Designing a minibinder for cobalamin adenosyltransferase

The target, cobalamin adenosyltransferase (possibly one domain of the protein): MKKTFVKESITDELSLKMIDTAKQKALEIGKPSVIAIVDESGILKAFLRMDGAPLLSVQVAIDKAYTAAGYNLPTHTWYDFIKNDPPLAAGATTGIDRLVIFGGGFPIKINGKTIGGIGVSGGHYTEDMEVAEAALKVIEGE

The starting binder, 67 residues long: SQRDNLRMVAVFQILAARIKDPKKRKEAQDLLAELEKEVRERPNPNGMLTPYQGELMEQAADVIKNS

This is the structural model for those sequences.
Amino acid sequence: MKKTFVKESITDELSLKMIDTAKQKALEIGKPSVIAIVDESGILKAFLRMDGAPLLSVQVAIDKAYTAAGYNLPTHTWYDFIKNDPPLAAGATTGIDRLVIFGGGFPIKINGKTIGGIGVSGGHYTEDMEVAEAALKVIEGE
Amino acid sequence: SQRDNLRMVAVFQILAARIKDPKKRKEAQDLLAELEKEVRERPNPNGMLTPYQGELMEQAADVIKNS
Repeated sequence: MKKTFVKESITDELSLKMIDTAKQKALEIGKPSVIAIVDESGILKAFLRMDGAPLLSVQVAIDKAYTAAGYNLPTHTWYDFIKNDPPLAAGATTGIDRLVIFGGGFPIKINGKTIGGIGVSGGHYTEDMEVAEAALKVIEGE
Repeated sequence: SQRDNLRMVAVFQILAARIKDPKKRKEAQDLLAELEKEVRERPNPNGMLTPYQGELMEQAADVIKNS
């Protein structure tokens, strides 16, 4: 019987680099944001609340990161599935704890494996996505 | 949690049932049936999907999105 397994998790070094990159993008677009990174188990790994970021964005960013890591899907993917089904959208968001169905949350993947999640909140969800996507490019840059 | 994960599977099962192409509908439904079994029988102690379960979820989502 195998008693342990190896799993990949995001490093603190990558997490901080991603947060710094997200911060720079948020500054460029003029939208102070909260940026949260969770590990592969949904546990908060790194966090930045930019000065001026809204109070309510704190928990939203964390939940975006959690949702994306937990279901292995960007949070905006839900919008595509349910945009024409308001009863399903309402049922899912009230029935599933911490579920975020709008943009700004992405799984963090290396070689096809989810090693964590990033969540951004501070502006409209399309702006939050833009900030998160900038951070994700750190992975591509080596 | 396992309860939230089963509710998520149920949502995707509803979406999969709407796929018009019978071959793609069956593909999504088969993936979600395996995912449901996995979530019921092999829940992750941390309450999130396991890596295998997450792969099943992503595969089912891809079929639904492309249908």

The site on the target includes the helical residues Y66, A69, G70, Y71, T77, W78, F81, I82, L88, A92 and G95, the strand residue K109, and the loop residues E40, S41, G42, N72, L73, D85, I96 and D97. All structures and binding effects described here come from computation, not from measurement.

Each round changes the binder and compares it with the baseline, the best design up to that point. The first baseline is the starting binder, which the modelling cannot place on the target with confidence.

Round 1. What does N5S + R7T + F12W do, putting two small hydroxyl side chains and a larger aromatic ring into the binder's first helix? Result: The trio is expected to make little difference, and the baseline stays. The binder's placement is uncertain both before and after, so there are no dependable contacts to compare and little to learn about any one position.

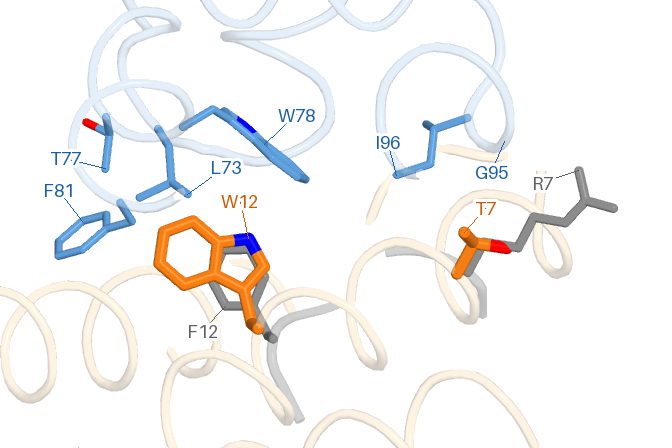
F12W and R7T are shown near target L73, W78, F81, G95 and I96, with old side chains in gray, new ones in orange and target residues in blue. Only one of the repeated predictions is pictured each time, with dashes for its possible hydrogen bonds; only those that persist from model to model count as bonds in the text.

Round 2. How does the binder fare with D4Y, which trades a short acid near the start of the first helix for a bulky aromatic? Result: This change is expected to hurt and is dropped. Neither version settles into a reliable position on the target, so contacts cannot explain the loss.

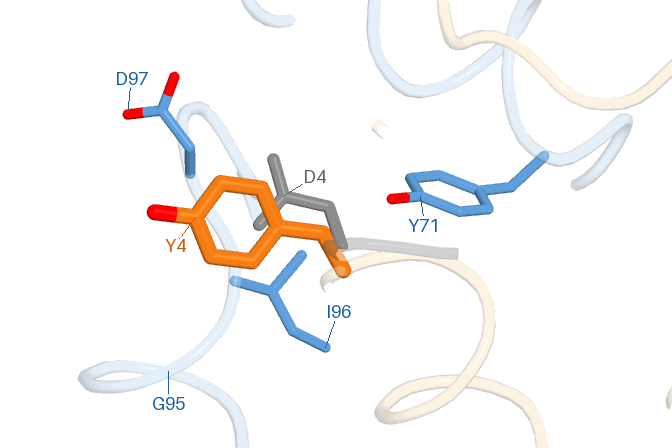
D4Y is shown with target Y71, G95, I96 and D97.

Round 3. Does it matter if I14V trims one carbon from a branched side chain in the first helix? Result: Predicted binding stays about level, and I14 remains. The isoleucine belongs to a binder with no dependable placement, and the valine makes no consistent contact with the target.

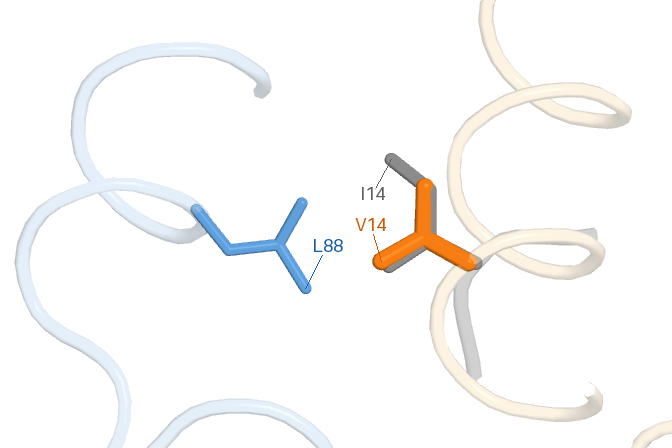
I14V is shown with target L88.

Round 4. What follows from G54K, which puts a long, positively charged side chain in place of a glycine in the third helix? Result: The lysine is expected to help, and it enters the baseline. Where the glycine version has no reliable placement, K54 hydrogen-bonds to the backbone of target E40 and A69. It also lies against target N72 and bonds to it through its own backbone. A lysine can reach backbone carbonyl oxygens and donate hydrogen bonds to them, which plausibly gives the binder an anchor.

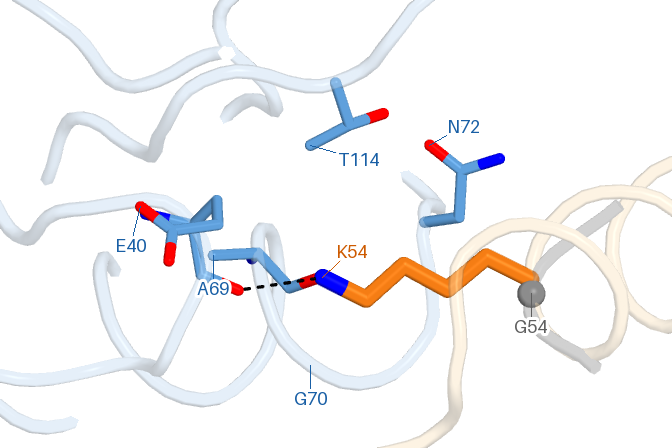
G54K is shown with target E40, A69, G70, N72 and T114.

Round 5. What about E55D, which shortens the neighbouring acid in the third helix? Result: No real shift in binding is expected, so the baseline keeps E55. Both acids only graze target N72, and with the charge preserved and so little contact, the missing carbon probably has little to affect.

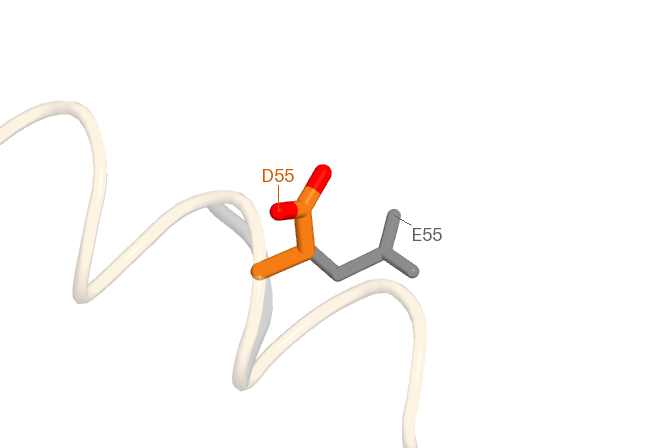
E55D is shown with no target residue near enough to draw.

Round 6. What happens when N5H replaces an amide in the first helix with an imidazole ring? Result: Histidine is expected to hurt here and is not kept. N5 only brushes target Y71, yet with H5 the binder can no longer be placed confidently. The loss of so faint a contact does not explain the outcome.

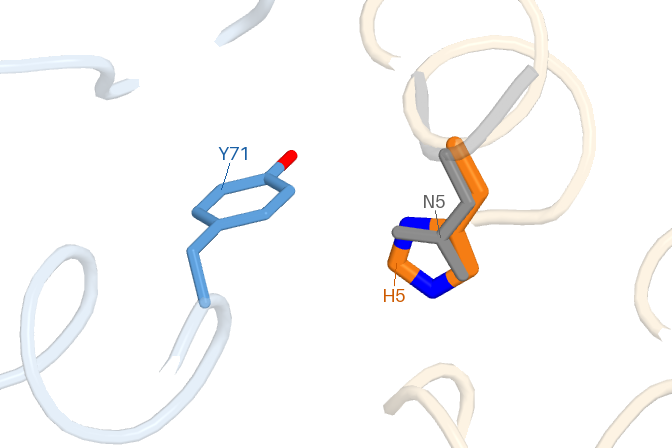
N5H is shown with target Y71.

Round 7. How does M57V play out, exchanging a long, flexible side chain in the third helix for a short, branched one? Result: It is expected to help a great deal, and V57 joins the baseline. M57 rests on target Y71, whereas V57 rests on target L73. Elsewhere, binder K65 gains packing against target F81, while binder M8 loses contact with target I96 and L99, and binder V11 with target W78. These scattered shifts suggest that the smaller side chain lets the binder settle differently, so the benefit may come from the overall fit more than from one contact.

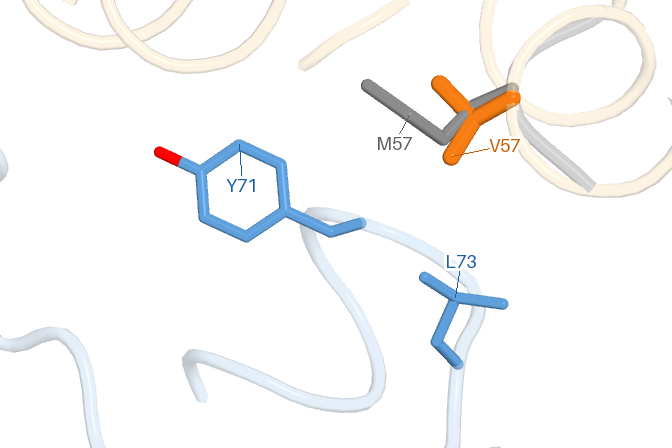
M57V is shown with target Y71 and L73.

Round 8. Is there any consequence to R18K, a swap of one positive residue for another in the first helix? Result: The swap is expected to help and is carried forward. Arginine and lysine both form a salt bridge with target D85. The shorter lysine may suit the spacing better, but the contacts themselves do not distinguish the two.

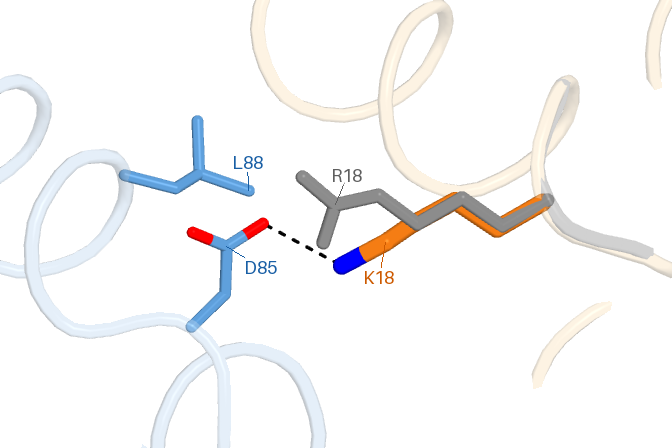
R18K is shown with target D85 and L88.

Round 9. What does R7L do, making a charged position in the first helix hydrophobic? Result: The expected effect is neutral, and R7 stays in the baseline. Both side chains pack against target G95 and I96. Leucine cannot make the arginine's hydrogen bond to the backbone of target G95, but binder R3 now makes one, which may offset the loss.

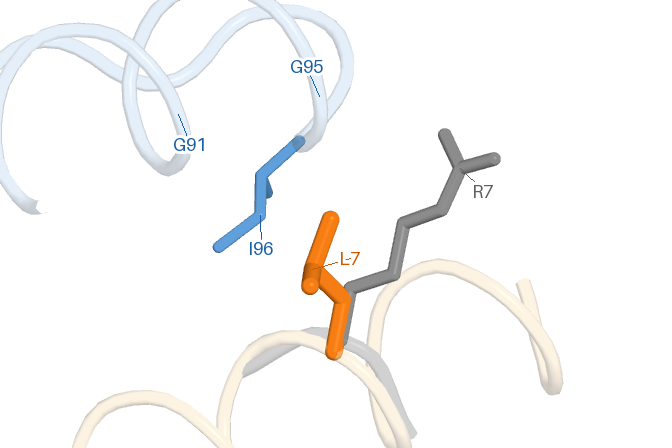
R7L is shown with target G91, G95 and I96.

Round 10. How does E55D in the third helix fare on a baseline that now contains V57 and K18? Result: Once again it is expected neither to help nor to hurt, and it is left out. Either acid makes only glancing contact with target N72, consistent with a position at the fringe of the interface.

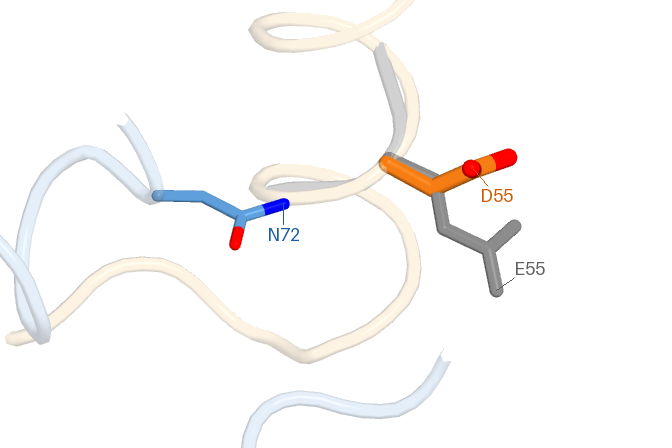
E55D is shown with target N72.

Round 11. What comes of I14T, which keeps a branched side chain in the first helix but makes it smaller and more polar? Result: Predicted binding hardly moves, and the baseline is unchanged. Threonine sits against target L88 just as isoleucine does. Its methyl group may supply all the nonpolar surface this contact needs.

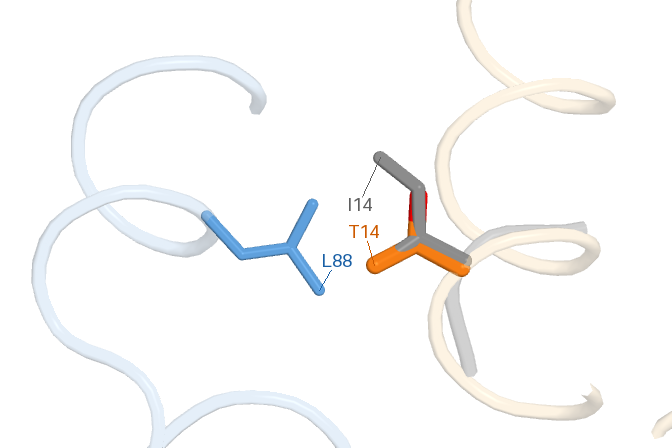
I14T is shown with target L88.

Round 12. What is the effect of R7L + I14T + L15V, all in the first helix? Result: Together they are expected to help, and all three enter the baseline. L7 keeps the packing on target G95 and I96, with binder R3 taking over the hydrogen bond to the G95 backbone. T14 still meets target L88. L15 touches target F81 and L88, but V15 touches only F81, and binder D4 stops packing on target D97.

R7L and I14T are each neutral alone, but L15V is not tested separately, so the gain could come from the valine or from the combination. The contacts offer no clear reason for it.

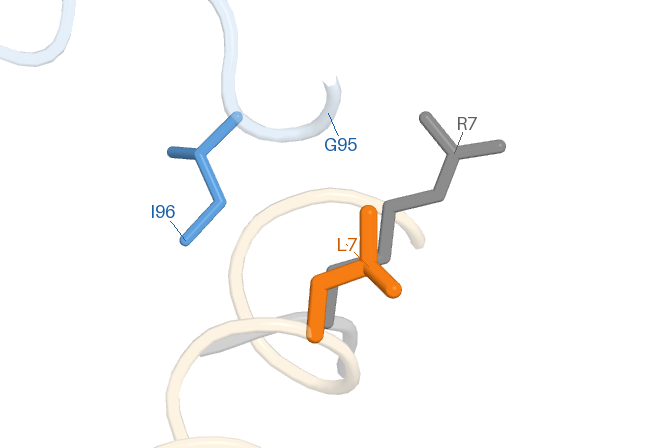
R7L is shown with target G95 and I96.

Round 13. What happens when E58K reverses a charge in the third helix? Result: The reversal is expected to hurt, so E58 is retained. The glutamate forms a salt bridge with target K109, whereas K58 puts a positive charge close to that same lysine. Replacing attraction with repulsion is the likely cause.

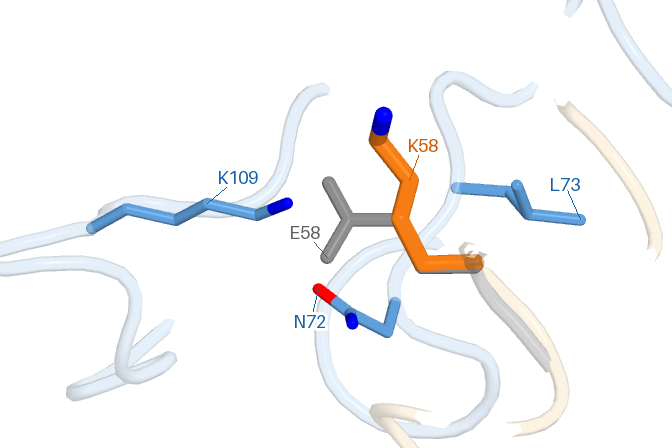
E58K is shown with target N72, L73 and K109.

Round 14. Does K24Q, which removes a positive charge from the second helix, alter anything? Result: Binding is expected to be much the same, and K24 stays. Neither residue has a lasting contact with the target, which probably explains the indifference.

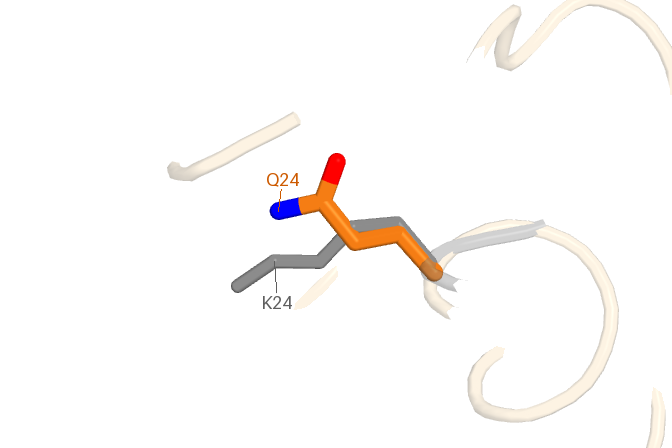
K24Q is shown with no target residue within drawing range.

Round 15. How does D4R fare, turning an acid in the first helix into a long, basic residue? Result: It is expected to hurt badly and is discarded. D4 packs on target I96 and hydrogen-bonds to the backbone of target D97, despite lying near that residue's negative charge. R4 keeps the packing and forms a salt bridge with D97, but loses the backbone bond.

Other contacts move too. Binder R3 loses its bond to target G95, and binder K54 loses the bond from its backbone to target N72, while binder V57 gains packing on target Y71 and binder E58 on target N72. The new salt bridge apparently cannot make up for the disturbed hydrogen bonds.

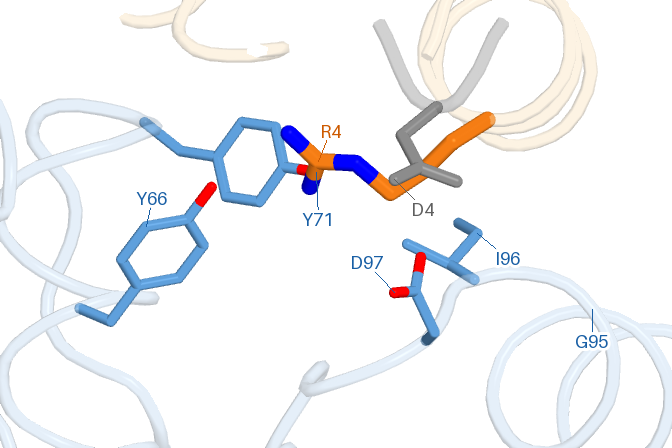
D4R is shown with target Y66, Y71, G95, I96 and D97.

Round 16. And what of D4A, which leaves only a methyl group at that position? Result: Alanine is also expected to hurt, though less than arginine, and D4 remains. A4 still touches target I96 and removes the like-charge pairing with target D97, but it lacks the hydrogen bond to the D97 backbone. Tyrosine, arginine and alanine all do worse than aspartate, suggesting that a short hydrogen-bond acceptor here is worth the nearby repulsion.

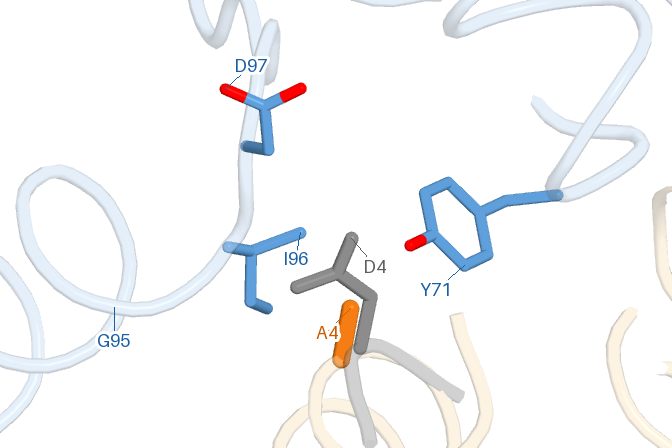
D4A is shown with target Y71, G95, I96 and D97.

Round 17. What does M8F + T14L + A61I do, adding hydrophobic bulk to the first and third helices? Result: The set is expected to hurt severely, and none of it is kept. F8 retains the methionine's contacts with target Y71 and W78 and adds target L73. L14 stays on target L88, and I61, like the alanine, meets target L73 and F81. Binder M48 gains contact with target G42, but binder V57 loses its packing on target L73. Crowding around L73 is a plausible explanation, although no single change can be blamed.

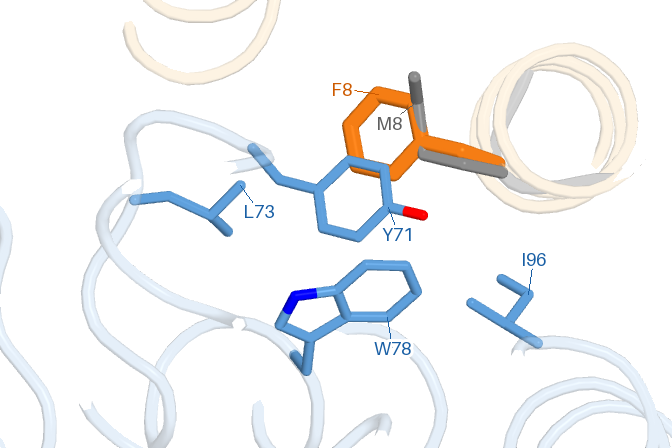
M8F is shown with target Y71, L73, W78 and I96.

Round 18. What follows from R42N, which puts a small neutral amide in place of an arginine in a short strand of the binder? Result: No appreciable effect is expected, and the baseline holds. Neither side chain engages the target consistently, so there seems to be little at the interface to gain or lose.

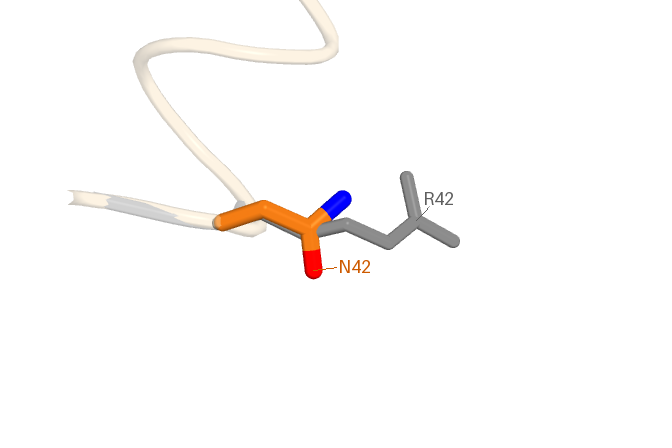
R42N is shown with no target residue close enough to include.

Round 19. How does M48L compare, placing a branched hydrophobic residue in the loop before the third helix? Result: The two versions are expected to bind about equally well, and M48 is retained. Methionine lies against target S41, Y66 and G70, while leucine reaches only S41 and Y66. The contact with G70 therefore appears dispensable.

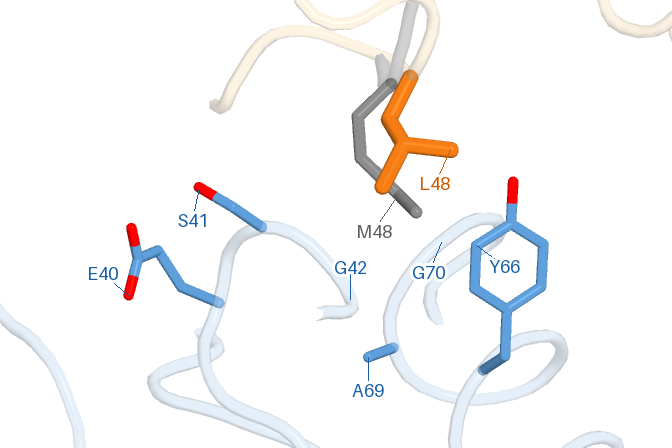
M48L is shown with target E40, S41, G42, Y66, A69 and G70.

The best design overall is the baseline from round 12, carrying R7L + I14T + L15V + R18K + G54K + M57V. It has a confidently modelled interface and is predicted to bind far better than the starting binder.

Its sequence: SQRDNLLMVAVFQTVAAKIKDPKKRKEAQDLLAELEKEVRERPNPNGMLTPYQKELVEQAADVIKNS

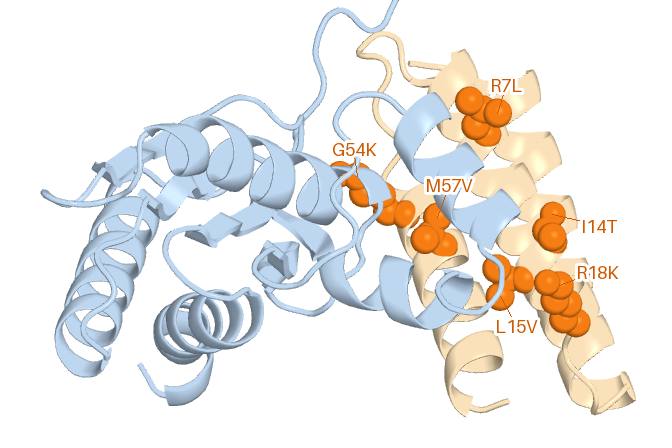
The whole final complex is shown with the target in pale blue, the binder in pale orange and the side chains that differ from the start as orange spheres.

For this target, the predictions favor a hydrophobic core of closely fitted side chains. Binder M8, F12, V15, V57, A61 and I64, together with K65, cover the patch formed by target Y71, L73, W78 and F81. Within it, valine is strongly preferred to methionine at binder position 57. Binder L7 covers target G95 and I96, while binder V11 and T14 meet target L88. In the binder's loop, M48 lies on target S41, Y66 and G70, L49 lies on target Y71, and N46 hydrogen-bonds to target S41. Several of these residues are never varied alone, so their importance is inferred from the model.

Around that core, the predictions favor specific polar partners. These are a lysine at binder position 54 for the backbone of target E40 and A69, a lysine at 18 for target D85, a glutamate at 58 for target K109, and an aspartate at 4 for the backbone of target D97. Binder positions 7, 14, 24, 42, 48 and 55 tolerate the single changes tried there.

The predictions argue against a positive charge at binder position 58, histidine at 5, and enlarging 8, 14 and 61 together. They also argue against giving up binder D4, even for a residue whose charge looks like a better match to the target.